# Designing a minibinder against lipoprotein YteS

The target was the lipoprotein YteS, and the binder a 79-residue miniprotein. Every structure and binding effect here is a computational prediction, and none was measured.

Target sequence: MRRRQRAAAWLISFIAAFCLSACQGKTNGIDVLIFSDMSKGMKDQLMEKAFQPDQETYNVHIFPAIPEKLLVEITAKEGDVMFVPEEMFRTYDDPESFQLLEEMGVNDEAAGPYTIEDPKTGKTIDYAVQINKGTKKLNGYTFRLHRDMVAFIPVYAEKSKEALSLMKQLRENR

Starting binder: MRRFRRFNFFDYLMRRNPRFRELFEEFIRNRSFLASPEFREYLRQNPDLKRKAREFMRIFLQLRREYRRRYGRRYFRFR

Structure prediction before any mutation:
Amino acid sequence: MRRRQRAAAWLISFIAAFCLSACQGKTNGIDVLIFSDMSKGMKDQLMEKAFQPDQETYNVHIFPAIPEKLLVEITAKEGDVMFVPEEMFRTYDDPESFQLLEEMGVNDEAAGPYTIEDPKTGKTIDYAVQINKGTKKLNGYTFRLHRDMVAFIPVYAEKSKEALSLMKQLRENR
Amino acid sequence: MRRFRRFNFFDYLMRRNPRFRELFEEFIRNRSFLASPEFREYLRQNPDLKRKAREFMRIFLQLRREYRRRYGRRYFRFR
Repeated sequence: MRRRQRAAAWLISFIAAFCLSACQGKTNGIDVLIFSDMSKGMKDQLMEKAFQPDQETYNVHIFPAIPEKLLVEITAKEGDVMFVPEEMFRTYDDPESFQLLEEMGVNDEAAGPYTIEDPKTGKTIDYAVQINKGTKKLNGYTFRLHRDMVAFIPVYAEKSKEALSLMKQLRENR
Repeated sequence: MRRFRRFNFFDYLMRRNPRFRELFEEFIRNRSFLASPEFREYLRQNPDLKRKAREFMRIFLQLRREYRRRYGRRYFRFR
């Protein structure tokens, strides 16, 4: 059963999926896929200090920021929420591919650049959230984003509440 | 989206484009490709895989553009 963990260094990025297989859990957290070329030290600090307190809620995987990798993950229906560099997101920027973020609740404020108007109601709805570079804080841990990111929920995701919570926390520091 | 939440353009591509599906299935079979934390270096060491990954992206972009040109944003108009 633990034989697959001999390649553990290569599978750390997928540990949540294999934990679900090993535990047979059906409602373990949501999968958070982060596409960023951060150093190992920064990745380790982020995982340990920002996400470990919420590890039962967020199964975090950090990949290099390579567009083809994102395409493979989306095609495989992996991930419940994605965080990608903004220039990389623009390759995928199509509202039909993402869930509308109606619960973000910013119809009368300056909406970010990723909105669509509902033709039935005339309301502006976010379909992705811009997260500006700079200093961020998550669970008391302060860290620095070196480039603008975009967060989105792919259309196939079934667990969106916790994704919205994380997106709101990181957007607040815009 | 209570009515059409399950439309997935990538499923559409898999059903309609054999080359897209062939490339995807090749990438899935290569577990080192998907599981490597050094994914960028792995592609650098495998130039044929890198070329195929770029082809995969090119097909996606072309077919999405053609789909939207032919059908528009029909997904939103069926609400």

The site centred on the target's Pro67–Ala76 helix, which offers nonpolar side chains alongside charged ones. Nearby lay its Arg90–Ser97 stretch and a loop carrying Val155. Each trial was made from the best design so far and compared with it.

## The binder's tails

In trial 1, R54L+Y75F+R79F was predicted to underperform the starting design. Binder Tyr75 had rested against target Glu96, a contact phenylalanine did not keep. Phe79 reached target Pro119, while position 54 still only grazed target Glu68. The binder also moved, so no single cause stood out, and the starting design stayed.

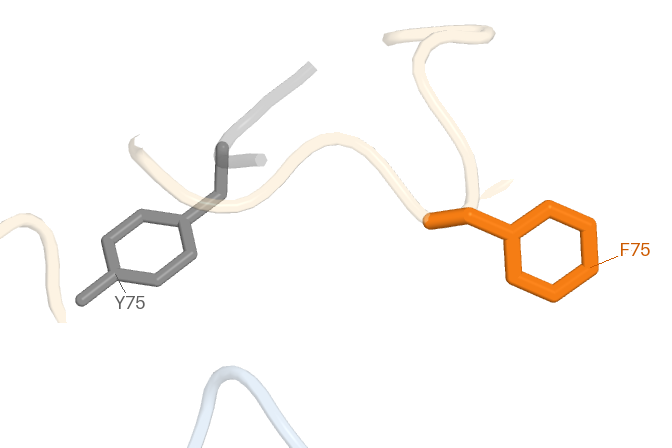
Y75F, with no target residue near enough to draw; close-ups show old side chains in gray, new ones in orange and target residues in blue. Here and below, any dashes link polar atoms that lie close in one sampled model; only those that persist from model to model count as bonds in the text.

For predicted binding, R68I+R79K was harmful in trial 2. Binder Arg68 had brushed target Asp94, whereas Ile68 made no lasting contact, and neither did either residue at position 79. Removing a positive charge near an acidic patch may have mattered.

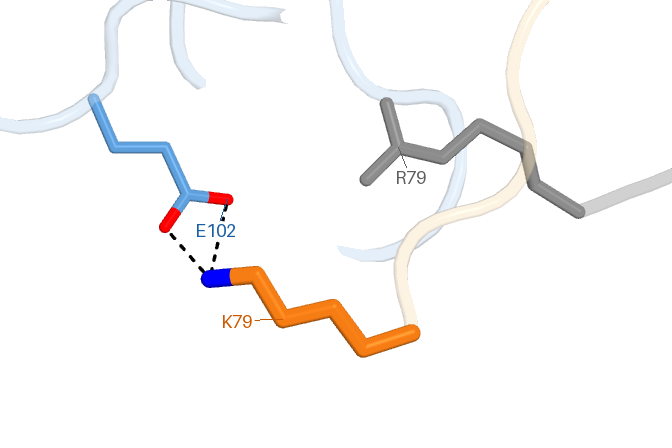
R79K with target Glu102.

Trial 3's R5F+F7V likely disfavored complex formation, according to the prediction. Both binder positions lost their faint touch on target Val155, and as the binder resettled, its Phe76 left target Ile116. The added aromatic ring found no partner.

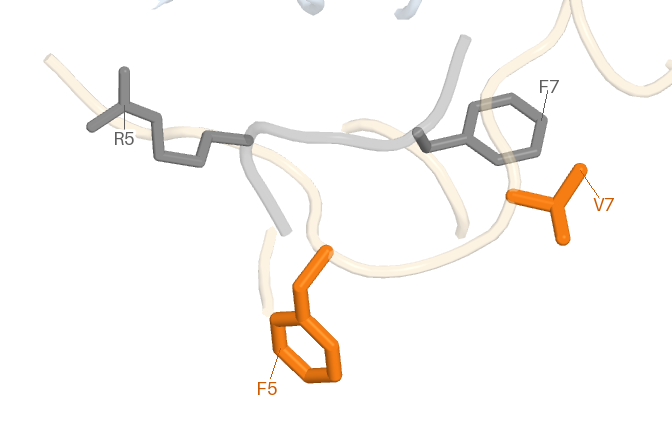
R5F+F7V, with no target residue close enough to show.

## Facing target Leu71 and Val72

Think of trial 4's F7N+I28L+F56I as a large downgrade to predicted binding. Binder Phe56, in helix 4, had covered target Leu71 and Val72, but the smaller isoleucine reached only Leu71. Asn7 and Leu28 made just glancing contacts. Binder Phe24 picked up Val72, yet apparently could not compensate for the combined changes.

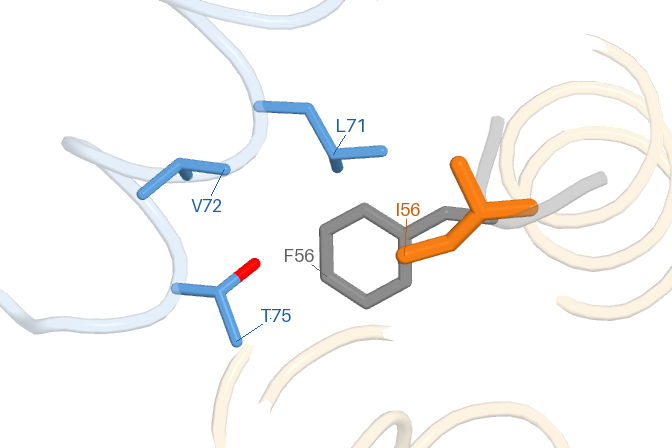
F56I with target Leu71, Val72 and Thr75.

I'd call F24H+M57L, in trial 5, a loser for predicted binding. Binder His24 hydrogen-bonded to target Thr75 but gave up phenylalanine's contact with Ala76. Leu57 kept target Glu68 and Leu71 but missed Pro67, which the longer methionine had reached. A new hydrogen bond may not repay lost nonpolar contact, since polar groups must shed water to form it.

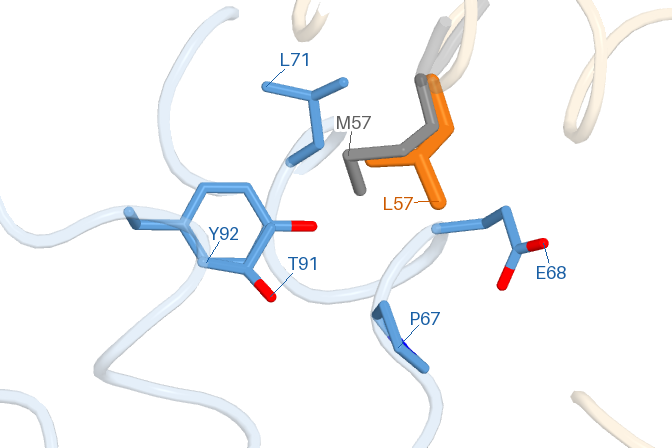
M57L with target Pro67, Glu68, Leu71, Thr91 and Tyr92.

Judged against the best design so far, trial 6's F24L+L34M+F56H conferred diminished predicted binding. Binder Leu24 and Met34 both lay against the target helix, but the more polar His56 only skimmed it. The backbone hydrogen bond from binder position 34 to target Lys69 disappeared, as did the salt bridge from binder Asp11 to target Lys77.

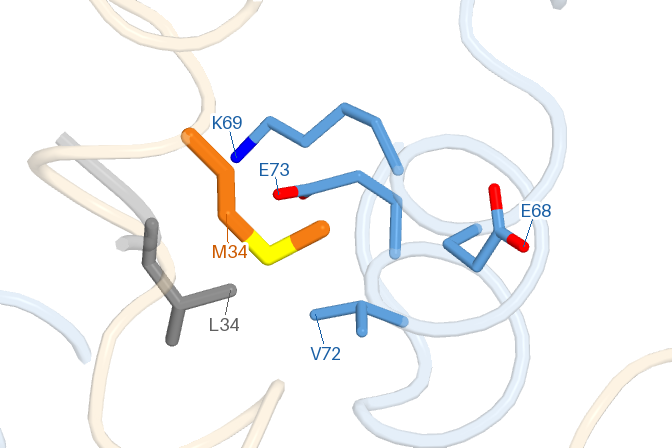
L34M with target Glu68, Lys69, Val72 and Glu73.

In trial 7, R3N+F56Q+F76G was predicted to underperform the best design so far by a wide margin. No reliable binding arrangement emerged, so the new contacts were unknown. Binder Arg3 had been unengaged, but the other substitutions removed rings from target Leu71, Val72 and Ile116. Every replacement of Phe56 had now accompanied a decline, though none was tested alone.

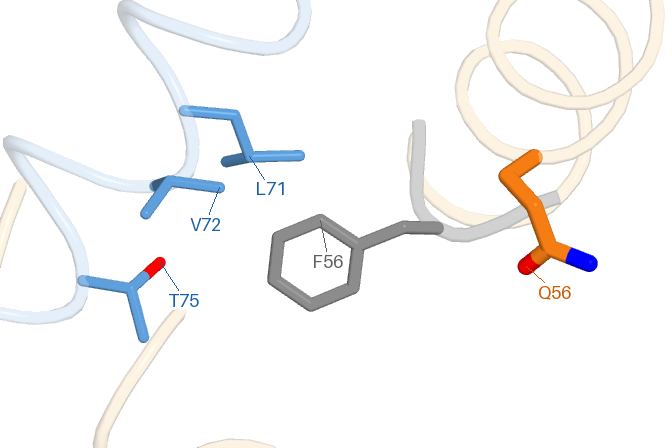
F56Q laid onto the earlier design's pose, with target Leu71, Val72 and Thr75.

## Around the target's Val155 loop

For predicted binding, R3K+R5Y was inconsequential in trial 8. Binder Lys3 hydrogen-bonded to the backbone of target Val155, and Tyr5 leaned on target Glu96, while binder Phe76 lost target Ile116. These peripheral contacts seemed interchangeable, and the substitutions were not kept.

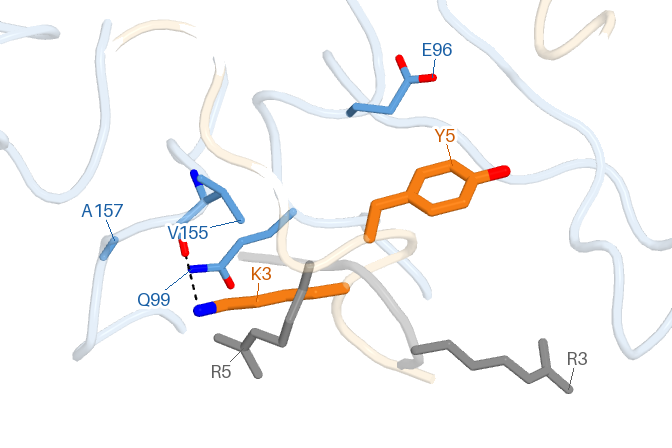
R3K+R5Y with target Glu96, Gln99, Val155 and Ala157.

Trial 9's R3K+F27E+F76Y was predicted to disfavor complex formation. Binder Phe27 had touched target Val72, but glutamate, a poor chemical match for valine, did not. Lys3 and Tyr76 made only faint contacts, and the binder's Asp11 salt bridge to target Lys77 broke again.

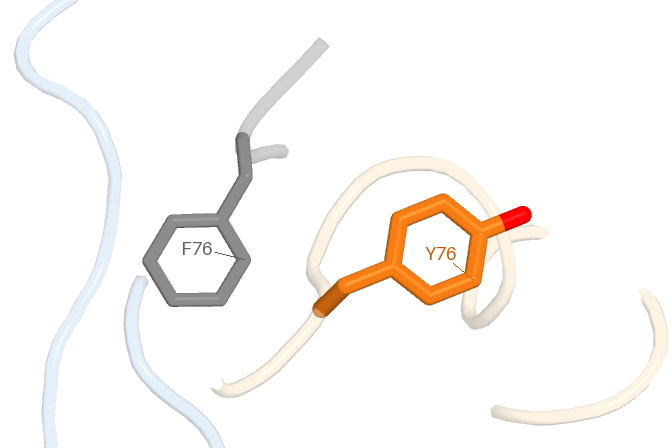
F76Y, with no target residue within drawing range.

Think of trial 10's N8F+A35G as an upgrade to predicted binding. Binder Asn8, just before helix 1, had touched only target Val155. Phenylalanine spread across Ile74, Lys77, Ser97, Val155 and Tyr156, while Gly35 merely skirted the target. Binder Phe9 also gained a backbone hydrogen bond to target Ser97. The ring filling a partly nonpolar pocket was the likeliest explanation, though it was not isolated. This became the best design so far.

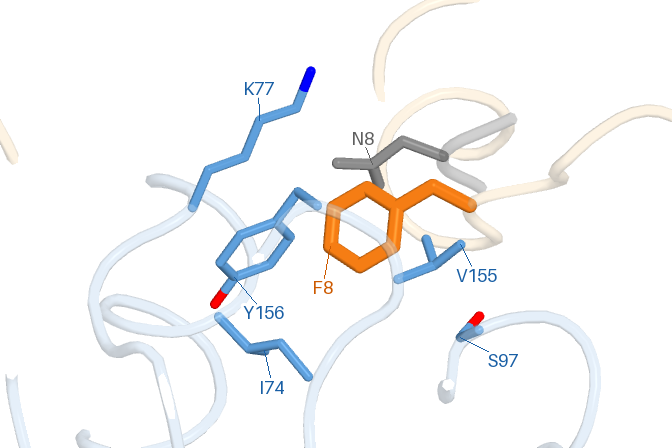
N8F with target Ile74, Lys77, Ser97, Val155 and Tyr156.

## Helix 1 and the polar rim

I'd call trial 11's F10M+L34K+R73V neutral for predicted binding, and it was set aside. Binder Met10 kept target Leu71, Ile74 and Thr75, losing Tyr92. Lys34 left target Val72, and Val73 left target Pro95. Methionine's greasy chain, and binder Phe33 moving onto Val72, may have cushioned those losses.

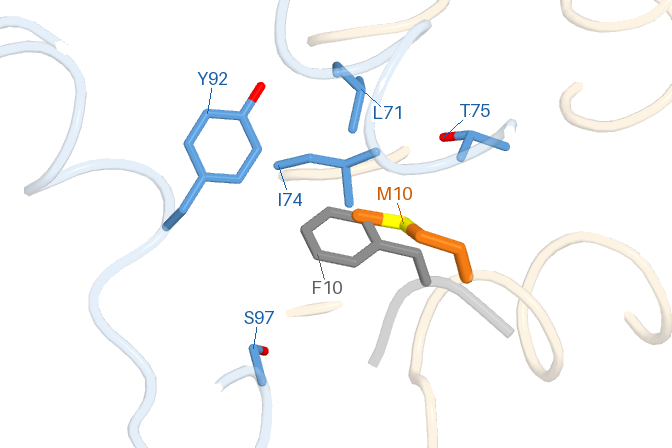
F10M with target Leu71, Ile74, Thr75, Tyr92 and Ser97.

Against the best design so far, trial 12's F8L+F20A+R64G conferred greatly diminished predicted binding, and no complex could be modelled with confidence. Binder Phe8 had filled its pocket, Phe20 had touched target Leu71, and Arg64 had hydrogen-bonded to the backbone of target Arg90, Thr91 and Asp93. All three side chains shrank together, and glycine can also destabilize a helix, so the blame could not be divided.

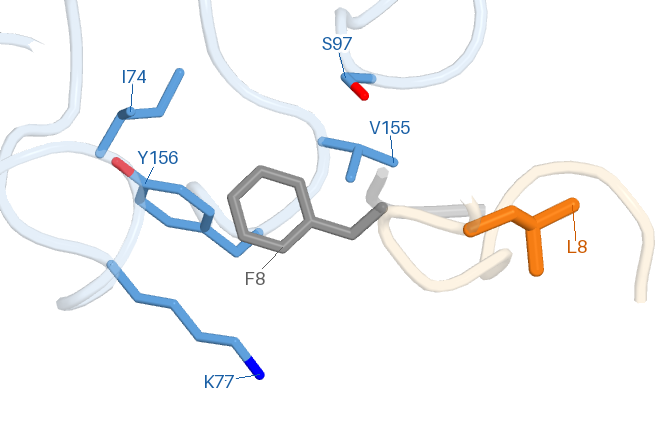
F8L laid onto the earlier design's pose, with target Ile74, Lys77, Ser97, Val155 and Tyr156.

In trial 13, predicted binding of P37S+R40K paralleled the best design so far. Binder Lys40 stayed against target Ile66 but lacked arginine's salt bridge to target Asp37, suggesting that bridge was dispensable here. Binder position 37 remained marginal, and neither substitution was kept.

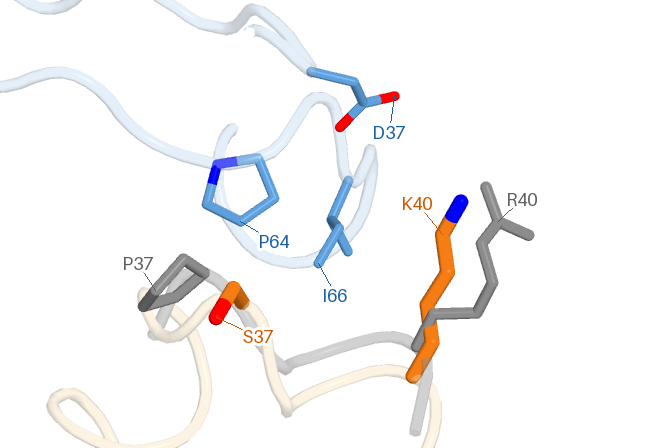
P37S+R40K with target Asp37, Pro64 and Ile66.

## Beside target Asp94 and Glu96

For predicted binding, F7P+F33L was beneficial in trial 14, and both substitutions were carried forward. Neither new residue held a contact: binder position 7 gave up target Glu96, and position 33 its backbone hydrogen bond to target Lys69. In the repositioned binder, Phe8 slipped off target Ile74, while Arg6 formed a salt bridge with Glu96. Proline may have stiffened the loop helpfully, but the contacts alone did not explain the gain.

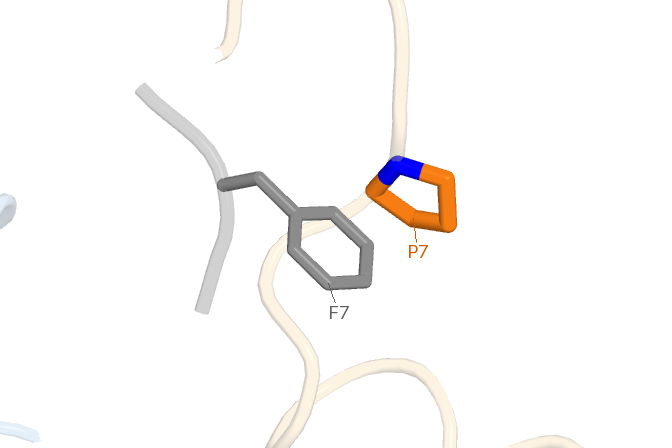
F7P, with no target residue near enough to appear.

Trial 15's F9L+L13A+R54E likely favored complex formation, by the prediction, and was kept. Binder Leu9 settled against target Asp94, which phenylalanine had only brushed. Ala13 dropped a faint contact with target Leu71, and position 54 stayed clear of the target. Binder Phe8 regained target Ile74, perhaps because smaller side chains let helix 1 sit more snugly.

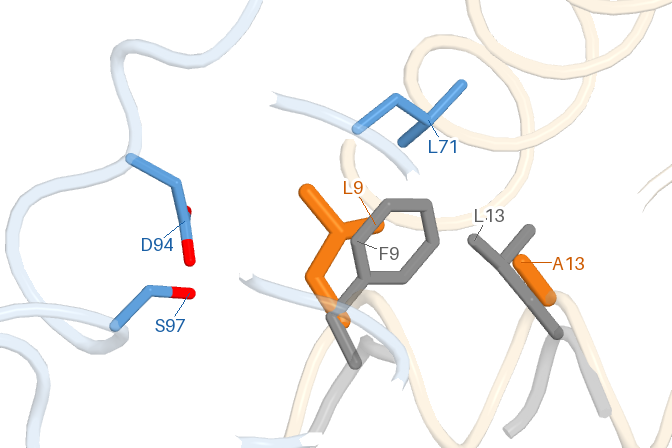
F9L+L13A with target Leu71, Asp94 and Ser97.

## What YteS wants from a binder

The best design overall carried F7P+N8F+F9L+L13A+F33L+A35G+R54E. Its predicted binding was far better than the starting design's, with a confidently modelled interface.

Final binder: MRRFRRPFLFDYAMRRNPRFRELFEEFIRNRSLLGSPEFREYLRQNPDLKRKAEEFMRIFLQLRREYRRRYGRRYFRFR

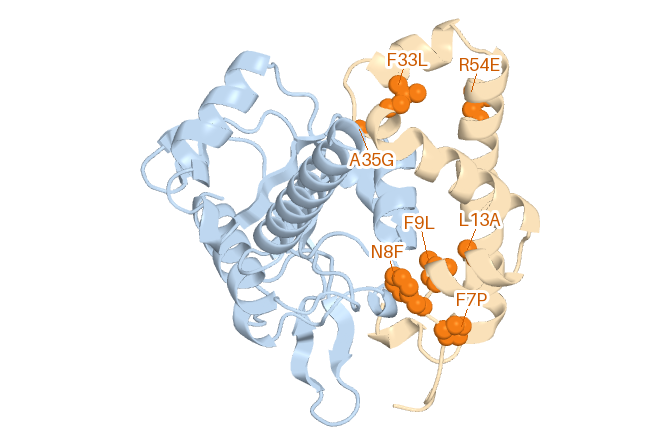
The whole final complex, with the target pale blue, the binder pale orange and side chains that differ from the start as orange spheres.

The predictions favor broad nonpolar cover over the target's Leu71, Val72, Ile74 and Thr75, supplied here by binder Phe10, Phe24, Phe56, Met57 and Phe60. Methionine appeared tolerable at binder position 10. They also favor an aromatic ring at binder position 8, between the target's helix and its Val155–Tyr156 loop.

Around that core, the favored design placed binder Asp11 against target Lys77, Arg6 against target Asp94 and Glu96, and Arg64 along the target's backbone from Arg90 to Asp93. Binder positions 7, 13, 33 and 54 needed no lasting target contact.

The predictions argue against smaller or polar replacements for binder Phe56, polar residues at positions 24 and 27, and trimming several anchors at once, while extra contacts from the tails offered little by themselves. Because substitutions always came in groups, these single-position preferences remain inferences.